Target, thiosulfate sulfurtransferase/rhodanese-like domain-containing protein 3 from Comatulida: MTTCEKEQQNSGIIRYDELRKLVNEDRVHLIDVRSNEEVKNSGKIGKATVIPVATINDALQLPEKEFTHRYGITKPSFDDDRLVFSCTAGVRCKTAWETARELGFTKSRYYEGSWREWAAKENLN

Starting design, a 64-residue minibinder: NQEEEMKLMTEEELLYMFRHYVRKAAKRGDYRRMAEYFELFRKYIKDKEKLKEIIREVLRELSQ

Predicted complex (target, then binder):
């Protein structure tokens, strides 16, 4: 793996400090890929839209109108650099991010710390 | 971390995740990695025939 390829893989991670700023400024398209029940029980980061990981591949392939009808938000464009995936501890959202990149969402990122880190740093547990 | 989140997943999520990991490994011809994923996921999915069927489906898809 070349240095350039390694840097591109690392550019897919967004960290807490940057994410917190973007959430506070309402400048992030945040998708929580946990189950609806998990989010109901714990809460979610900011205005995250819940799209469970097992449905993310099909969801991102929906036509824009169907996506908006189903999830209530504008479908991210392929070049959207505000698209961020989150889960509990970085496992499911990394998979969602890899899926999104394969579908052409090449500027998307994932929050590796996810809900576990967010809740701890925001004192929500 | 990985173990904590794996324990939270439903069977549906675990099978989806397994298919995703196996497909990526299979596209690279990394059969050792496919076997590693099988051993990891069978810790959480007791009916290993479900995991074997996913492997067969992925390999069939890539052969077309």
């Amino acid at each position: 793996m070349t240095t350039c390829e390694k840097e591109q893989q690392n550019s897919g991670i967004i960290r807490y400090d940057e994410l917190r700023k973007l959430v506070n400024e309402d400048r992030v398209h945040l998708i929580d890929v946990r189950s609806n029940e998990e989010v109901k029980n714990s809460g979610k980061i900011g205005k995250a839209t819940v799209i469970p990981v097992a449905t993310i591949n099909d969801a991102l392939q929906l036509p824009e109108k169907e996506f908006t009808h189903r999830y209530g938000i504008t479908k991210p464009s392929f070049d959207d650099d505000r698209l961020v995936f989150s889960c509990t501890a970085g496992v499911r959202c990394k998979t969602a991010w890899e899926t999104a990149r394969e579908l052409g969402f090449t500027k998307s990122r994932y929050y590796e710390g996810s809900w576990r880190e967010w809740a701890a740093k925001e004192n929500l547990n | 971390n990985q173990e904590e989140e794996m324990k939270l997943m439903t069977e549906e999520e675990l099978l989806y995740m397994f298919r995703h990991y196996v497909r990526k490994a299979a596209k690279r011809g990394d059969y050792r990695r496919m076997a590693e994923y099988f051993e990891l996921f069978r810790k959480y999915i007791k009916d290993k025939e479900k995991l074997k069927e996913i492997i067969r489906e992925v390999l069939r898809e890539l052969s077309q």

The binder's first helix meets the target's C87–G90 loop and nearby V91, R92 and R116. Its second helix lies across target V53, A54, T95 and E98. All structures and binding outcomes here come from computation, not experiment. Each step mutates the current lead, initially the starting design.

## Step 1

Binder E4, E13 and K24 form salt bridges with target R116, R92 and E98 respectively, and M9 rests on R92. What does E4D+M9I+E13N+K24M do to the strength of the complex?

Result: It greatly weakens it, by prediction. I9 still meets R92, but all those salt bridges vanish, probably because D4 is too short and N13 and M24 are uncharged. The lead stays.

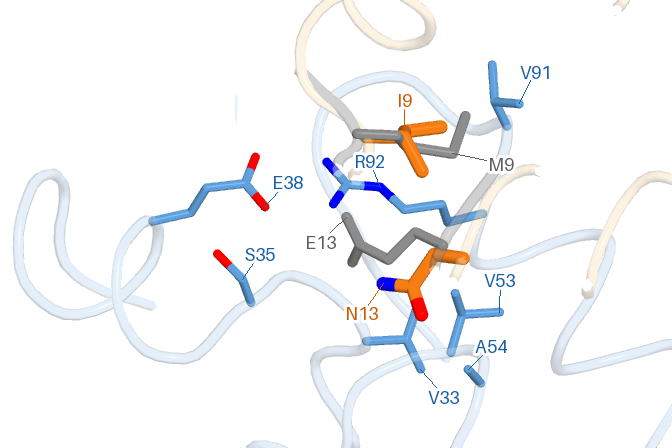
E13N and M9I near target V53 and R92, with old side chains gray, new ones orange and target residues blue. Dashes in these pictures mark polar contacts in a single prediction; only those that persist from model to model count as bonds in the text.

## Step 2

Binder M9 touches target R92, H20 lies on T95 and hydrogen-bonds to E98, Y21 grazes V91 and T95, and R60 has no lasting contact. Is M9F+H20R+Y21N+R60E a gain, a loss or neutral?

Result: A large predicted loss. The variant cannot be placed reliably on the target, so contacts offer no explanation.

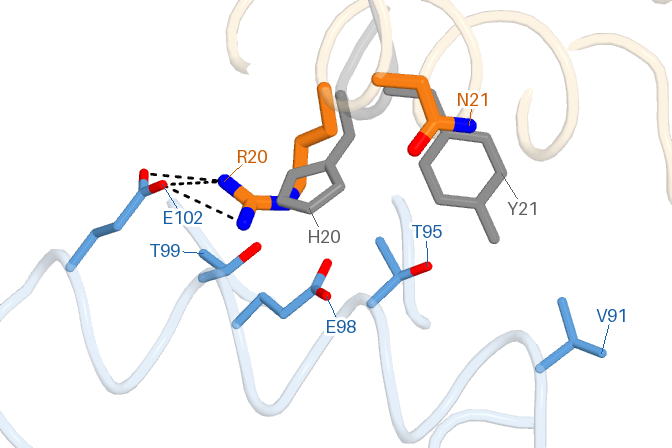
H20R and Y21N near target V91, T95 and E98.

## Step 3

Binder E5 hydrogen-bonds to the target backbone from T88 to V91 and pairs with R92. With E5W, is binding predicted to drop?

Result: Yes, it is predicted to drop. W5 lies against T88, A89 and R116 without those bonds. The loop probably offers backbone NH groups that suit a carboxylate, which tryptophan lacks.

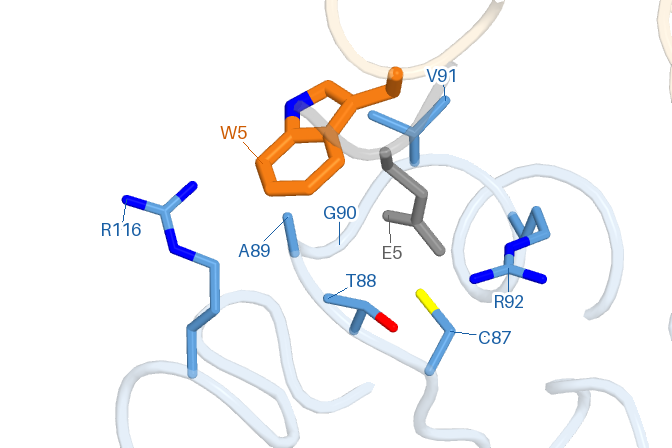
E5W beside target C87–R92 and R116.

## Step 4

Binder Y16 covers target V53 and A54, Y21 grazes V91 and T95, and Y44 and K52 make no steady contact. Does Y16F+Y21E+Y44F+K52R outperform the current lead?

Result: No, predicted binding is on par, and the lead stays. F16 keeps the same packing, suggesting the hydroxyl is dispensable. E21 sits near the similarly charged target E98 without evident net cost.

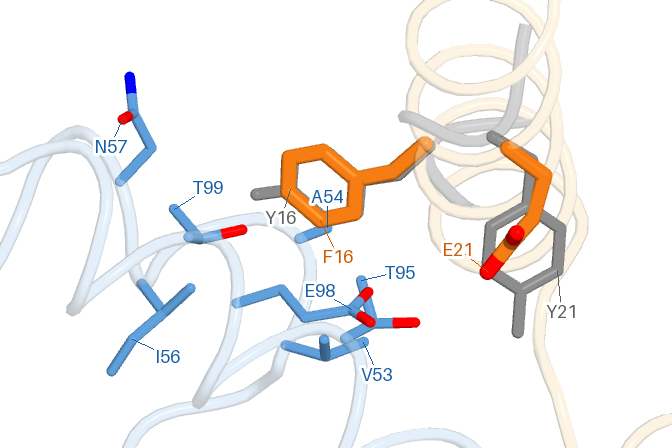
Y16F and Y21E near target V53, A54, T95 and E98.

## Step 5

Binder E5 grips the target loop, M9 touches R92, E12 touches A54, and M17 sits among V53, V91, R92 and T95. Does E5V+M9F+E12K+M17G do anything to binding?

Result: Yes, predicted binding is much weaker, with no trustworthy pose. Losing the E5 carboxylate may contribute, as may a helix-loosening glycine.

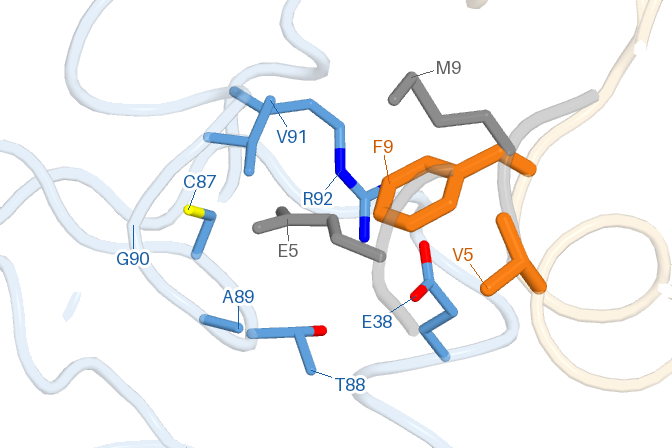
E5V and M9F, overlaid on the earlier design's pose, near target C87–R92.

## Step 6

Binder E5 reaches both the target's loop backbone and R92. What does E5D do to the complex?

Result: It weakens it in the model. D5 keeps the R92 salt bridge and touches A89 and V91, but loses the backbone hydrogen bonds. Charge alone seems insufficient without glutamate's reach.

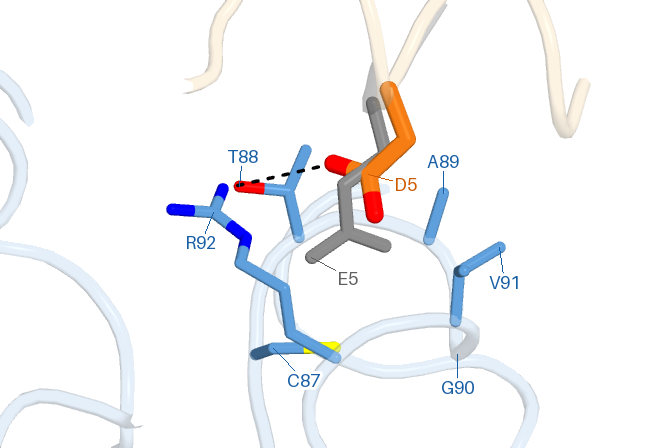
E5D beside target C87–R92.

## Step 7

Binder M17 nestles among target V53, V91, R92 and T95. Is M17Y a gain, a loss or neutral?

Result: A large predicted loss, with no dependable placement. A rigid ring may not fit where flexible methionine does.

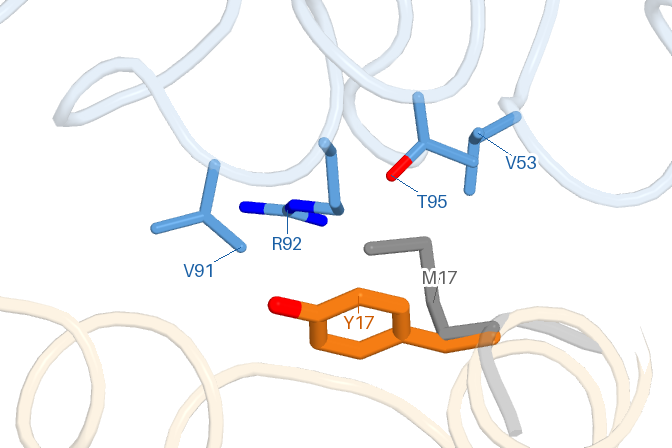
M17Y near target V53, V91, R92 and T95.

## Step 8

M17F puts a ring without a hydroxyl where binder M17 meets the same target patch. Is binding expected to drop?

Result: Yes, it is expected to drop sharply, again without a reliable pose. That points to the ring's bulk or shape as the problem with both aromatics.

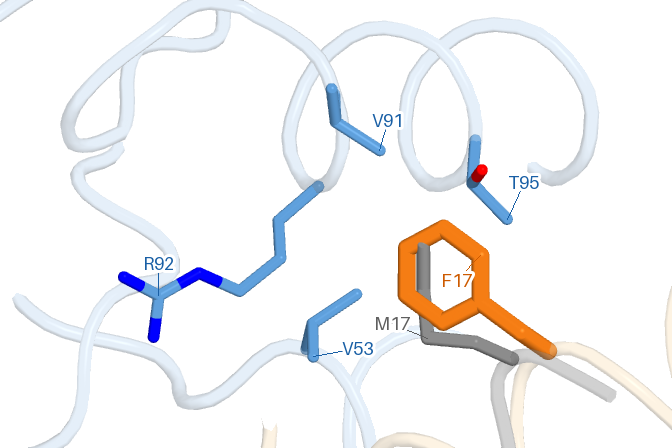
M17F near target V53, V91, R92 and T95.

## Step 9

Binder E12 leans on target A54. Does E12M outperform the current lead?

Result: No, it is predicted to be on par, and is not kept. M12 only brushes A54, so the original contact and charge probably add little.

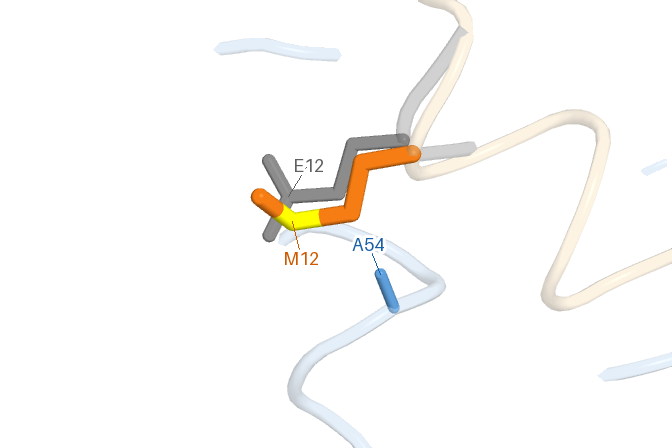
E12M beside target A54.

## Step 10

E12A removes most of the binder side chain that touches target A54. Does it affect binding at all?

Result: Not really, the prediction is neutral and the lead stays. A12 grazes A54, and binder Y16 gains a hydrogen bond to target T99. Position 12 appears tolerant.

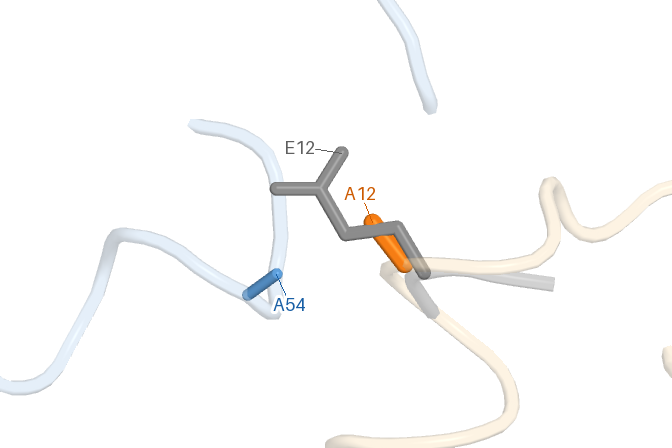
E12A beside target A54.

## Step 11

Binder E5 holds the target loop, L8 touches T88, E13 pairs with R92, and K24 pairs with E98. What does E5A+L8H+E13Q+K24M do to the complex?

Result: It is predicted to weaken it greatly. A5 touches only V91, Q13 hydrogen-bonds to R92, and H8 and M24 make glancing contacts. New salt bridges from binder R23 and K27 to target E102 apparently cannot replace the lost bonds.

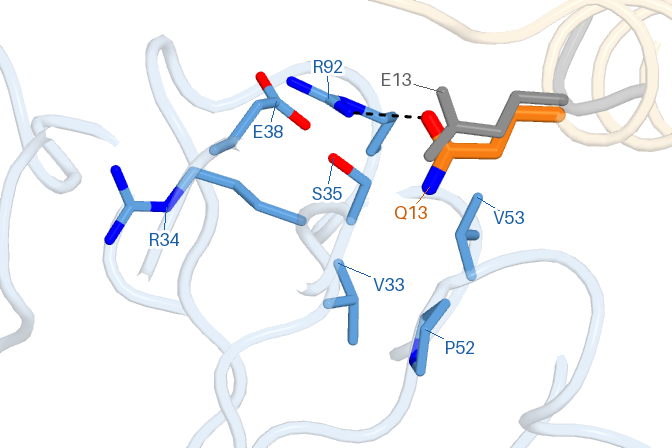
E13Q near target E38, V53 and R92.

## Step 12

E5R reverses the charge of the binder residue that holds the target loop and R92. Gain, loss or neutral?

Result: A large predicted loss. R5 gives up the loop and lies near target R116, while binder E4 loses its salt bridge there. This positively charged region likely repels arginine.

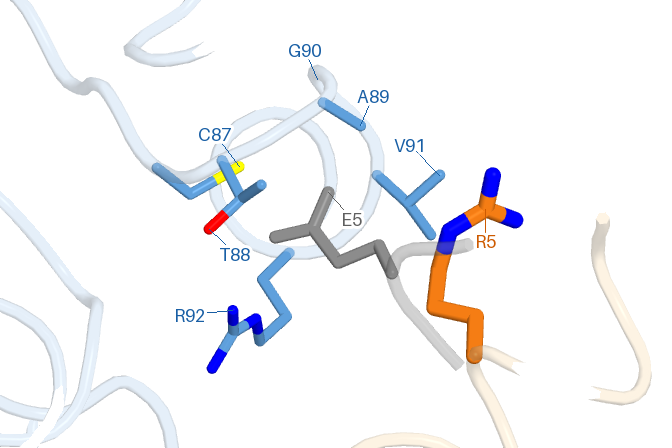
E5R beside target C87–R92.

## Step 13

Binder Q2 touches target V91, E4 pairs with R116, L8 touches T88, and E13 pairs with R92. With Q2F+E4Q+L8H+E13L, is binding predicted to drop?

Result: Yes, steeply. F2 still meets V91, but Q4 and H8 disengage and L13 only skims V53 and R92. Binder E5 gains a salt bridge to R116 but loses its T88 and A89 hydrogen bonds, suggesting that its grip depends on surrounding contacts.

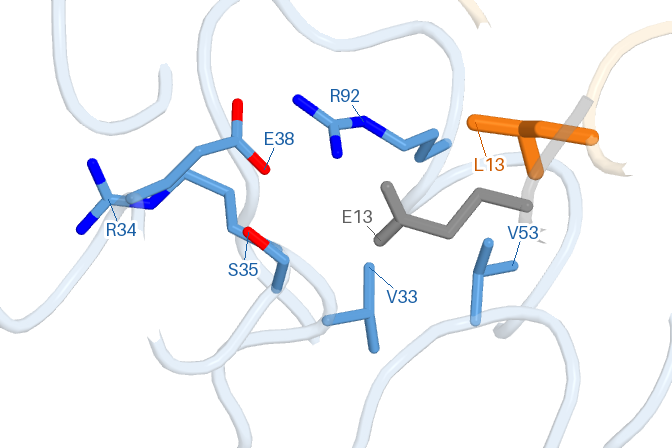
E13L near target E38, V53 and R92.

## Step 14

Binder E13 rests on target V53 and pairs with R92, close to the negative E38. Does E13D outperform the current lead?

Result: Yes, it is predicted to bind better and becomes the current lead. D13 keeps those relationships and adds a hydrogen bond to the A54 backbone. Binder E5 gains one to the R92 backbone, and Y16 one to T99, though weaker variants also have the latter. The shorter acid may let the helices settle more snugly.

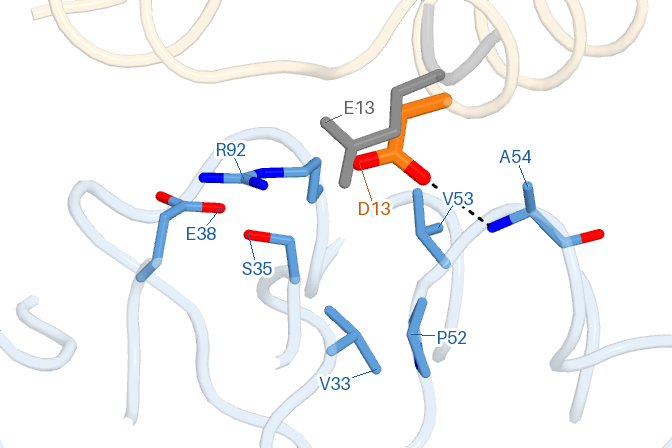
E13D near target E38, V53, A54 and R92.

## Step 15

Binder Y16 now covers target V53, A54, I56, N57 and T95 and hydrogen-bonds to T99. M17 meets V53, V91, R92 and T95, Y21 grazes V91 and T95, and Y37 has no steady contact. Does Y16F+M17V+Y21E+Y37L change binding?

Result: Yes, it strengthens predicted binding, and all four mutations enter the current lead. F16 keeps the packing without the hydrogen bond, V17 touches only T95, E21 lies near E98, and L37 stays off the target. Binder D13 gains packing against R92, as do H20 and K24 against E98, while E5 loses its T88 hydrogen bond. A smaller residue at 17 may allow a closer fit, but no variant isolates it.

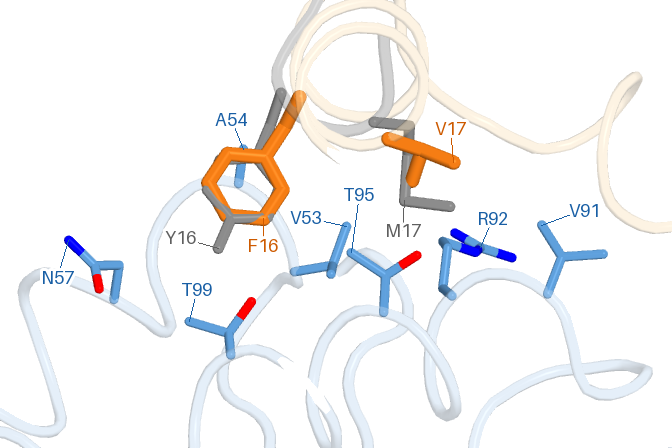
Y16F and M17V near target V53, A54, N57 and T95.

## Step 16

Binder N1 brushes target A89 and R116. What does N1A do to the complex?

Result: Nothing notable is predicted, so the lead stays. A1 rests on R116, but a contact at the chain's tip probably counts for little.

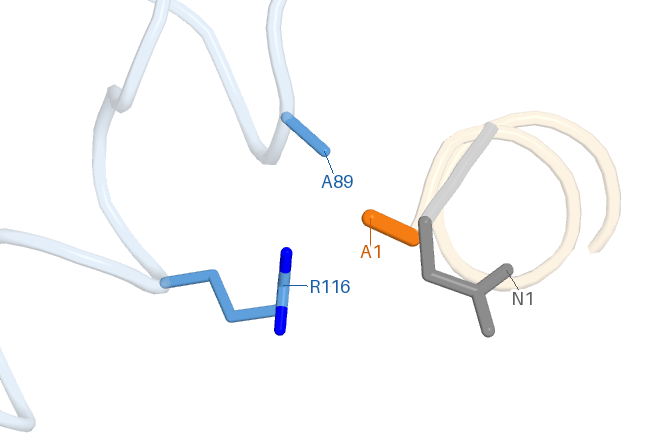
N1A near target A89 and R116.

## Step 17

Binder N1 brushes target A89 and R116, M9 touches R92, E12 grazes A54, and V17 rests on T95. Is N1D+M9S+E12I+V17Q a gain, a loss or neutral?

Result: A large predicted loss, with no reliable pose to explain it. Since positions 1 and 12 tolerated other changes, the polar replacements at 9 and 17 are plausible suspects.

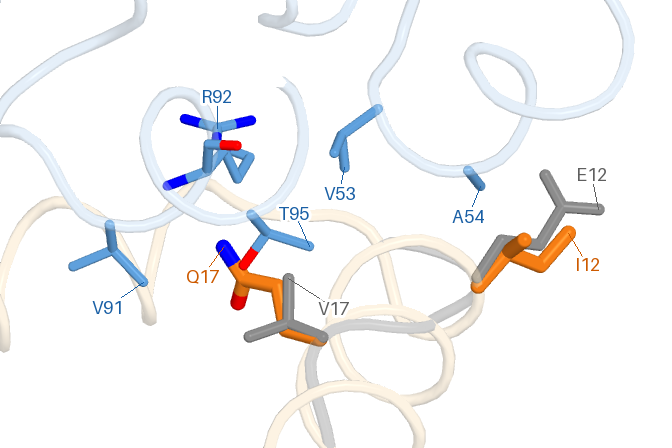
V17Q and E12I, overlaid on the earlier design's pose, near target V53, A54 and T95.

## Step 18

Binder E5 holds the target loop, M9 and D13 meet R92, and F16 covers the patch around V53. With E5K+M9F+D13E+F16H, is binding expected to drop?

Result: Yes, it is expected to fall sharply, and the pose is uncertain. A positive residue at 5 echoes E5R, though the other mutations may share the cost.

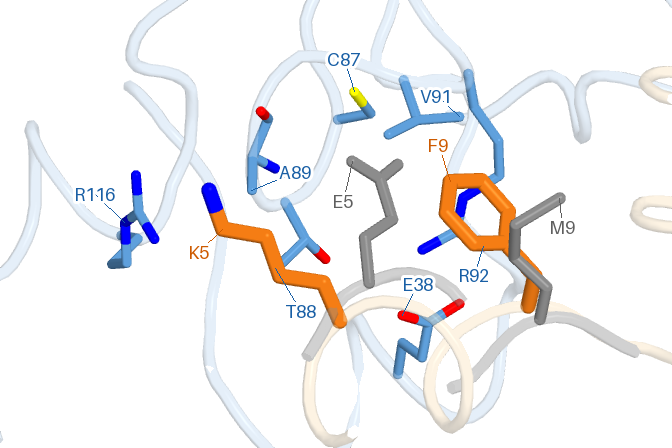
E5K and M9F, overlaid on the earlier design's pose, near target T88, R92 and R116.

## What the target wants

The best design comes from step 15 and carries E13D+Y16F+M17V+Y21E+Y37L: NQEEEMKLMTEEDLLFVFRHEVRKAAKRGDYRRMAELFELFRKYIKDKEKLKEIIREVLRELSQ

It is predicted to bind far better than the starting design, with a confidently modelled interface.

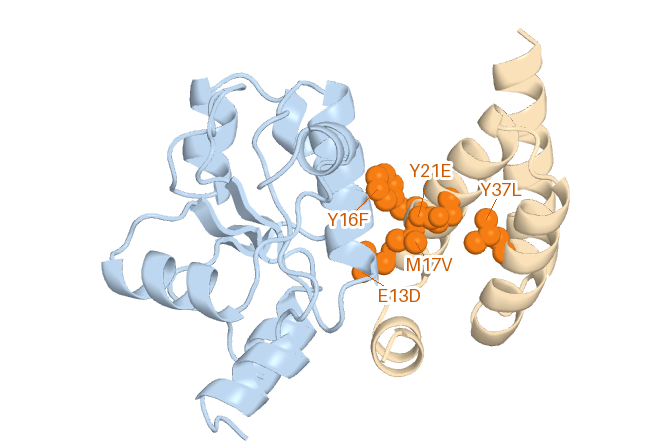
The final complex, with the target pale blue, the binder pale orange and side chains that differ from the start as orange spheres.

The predictions favor glutamate at binder position 5, long enough to reach the target's A89–R92 backbone while pairing with R92. At 13 they favor aspartate, also paired with R92. They support an aromatic ring at 16 over target V53, A54, I56, N57 and T95, and an aliphatic side chain at 17, with valine in the best design.

Binder Q2, L8 and M9 add packing around target V91, T88 and R92, while H20 and K24 engage E98, though none was tested alone. Positions 1 and 12 appear forgiving.

The predictions argue against shortening, neutralizing or reversing the acid at 5, and against aromatic rings at 17. Uncharged residues at 13 and phenylalanine at 9 also look risky, but they appeared only alongside other mutations.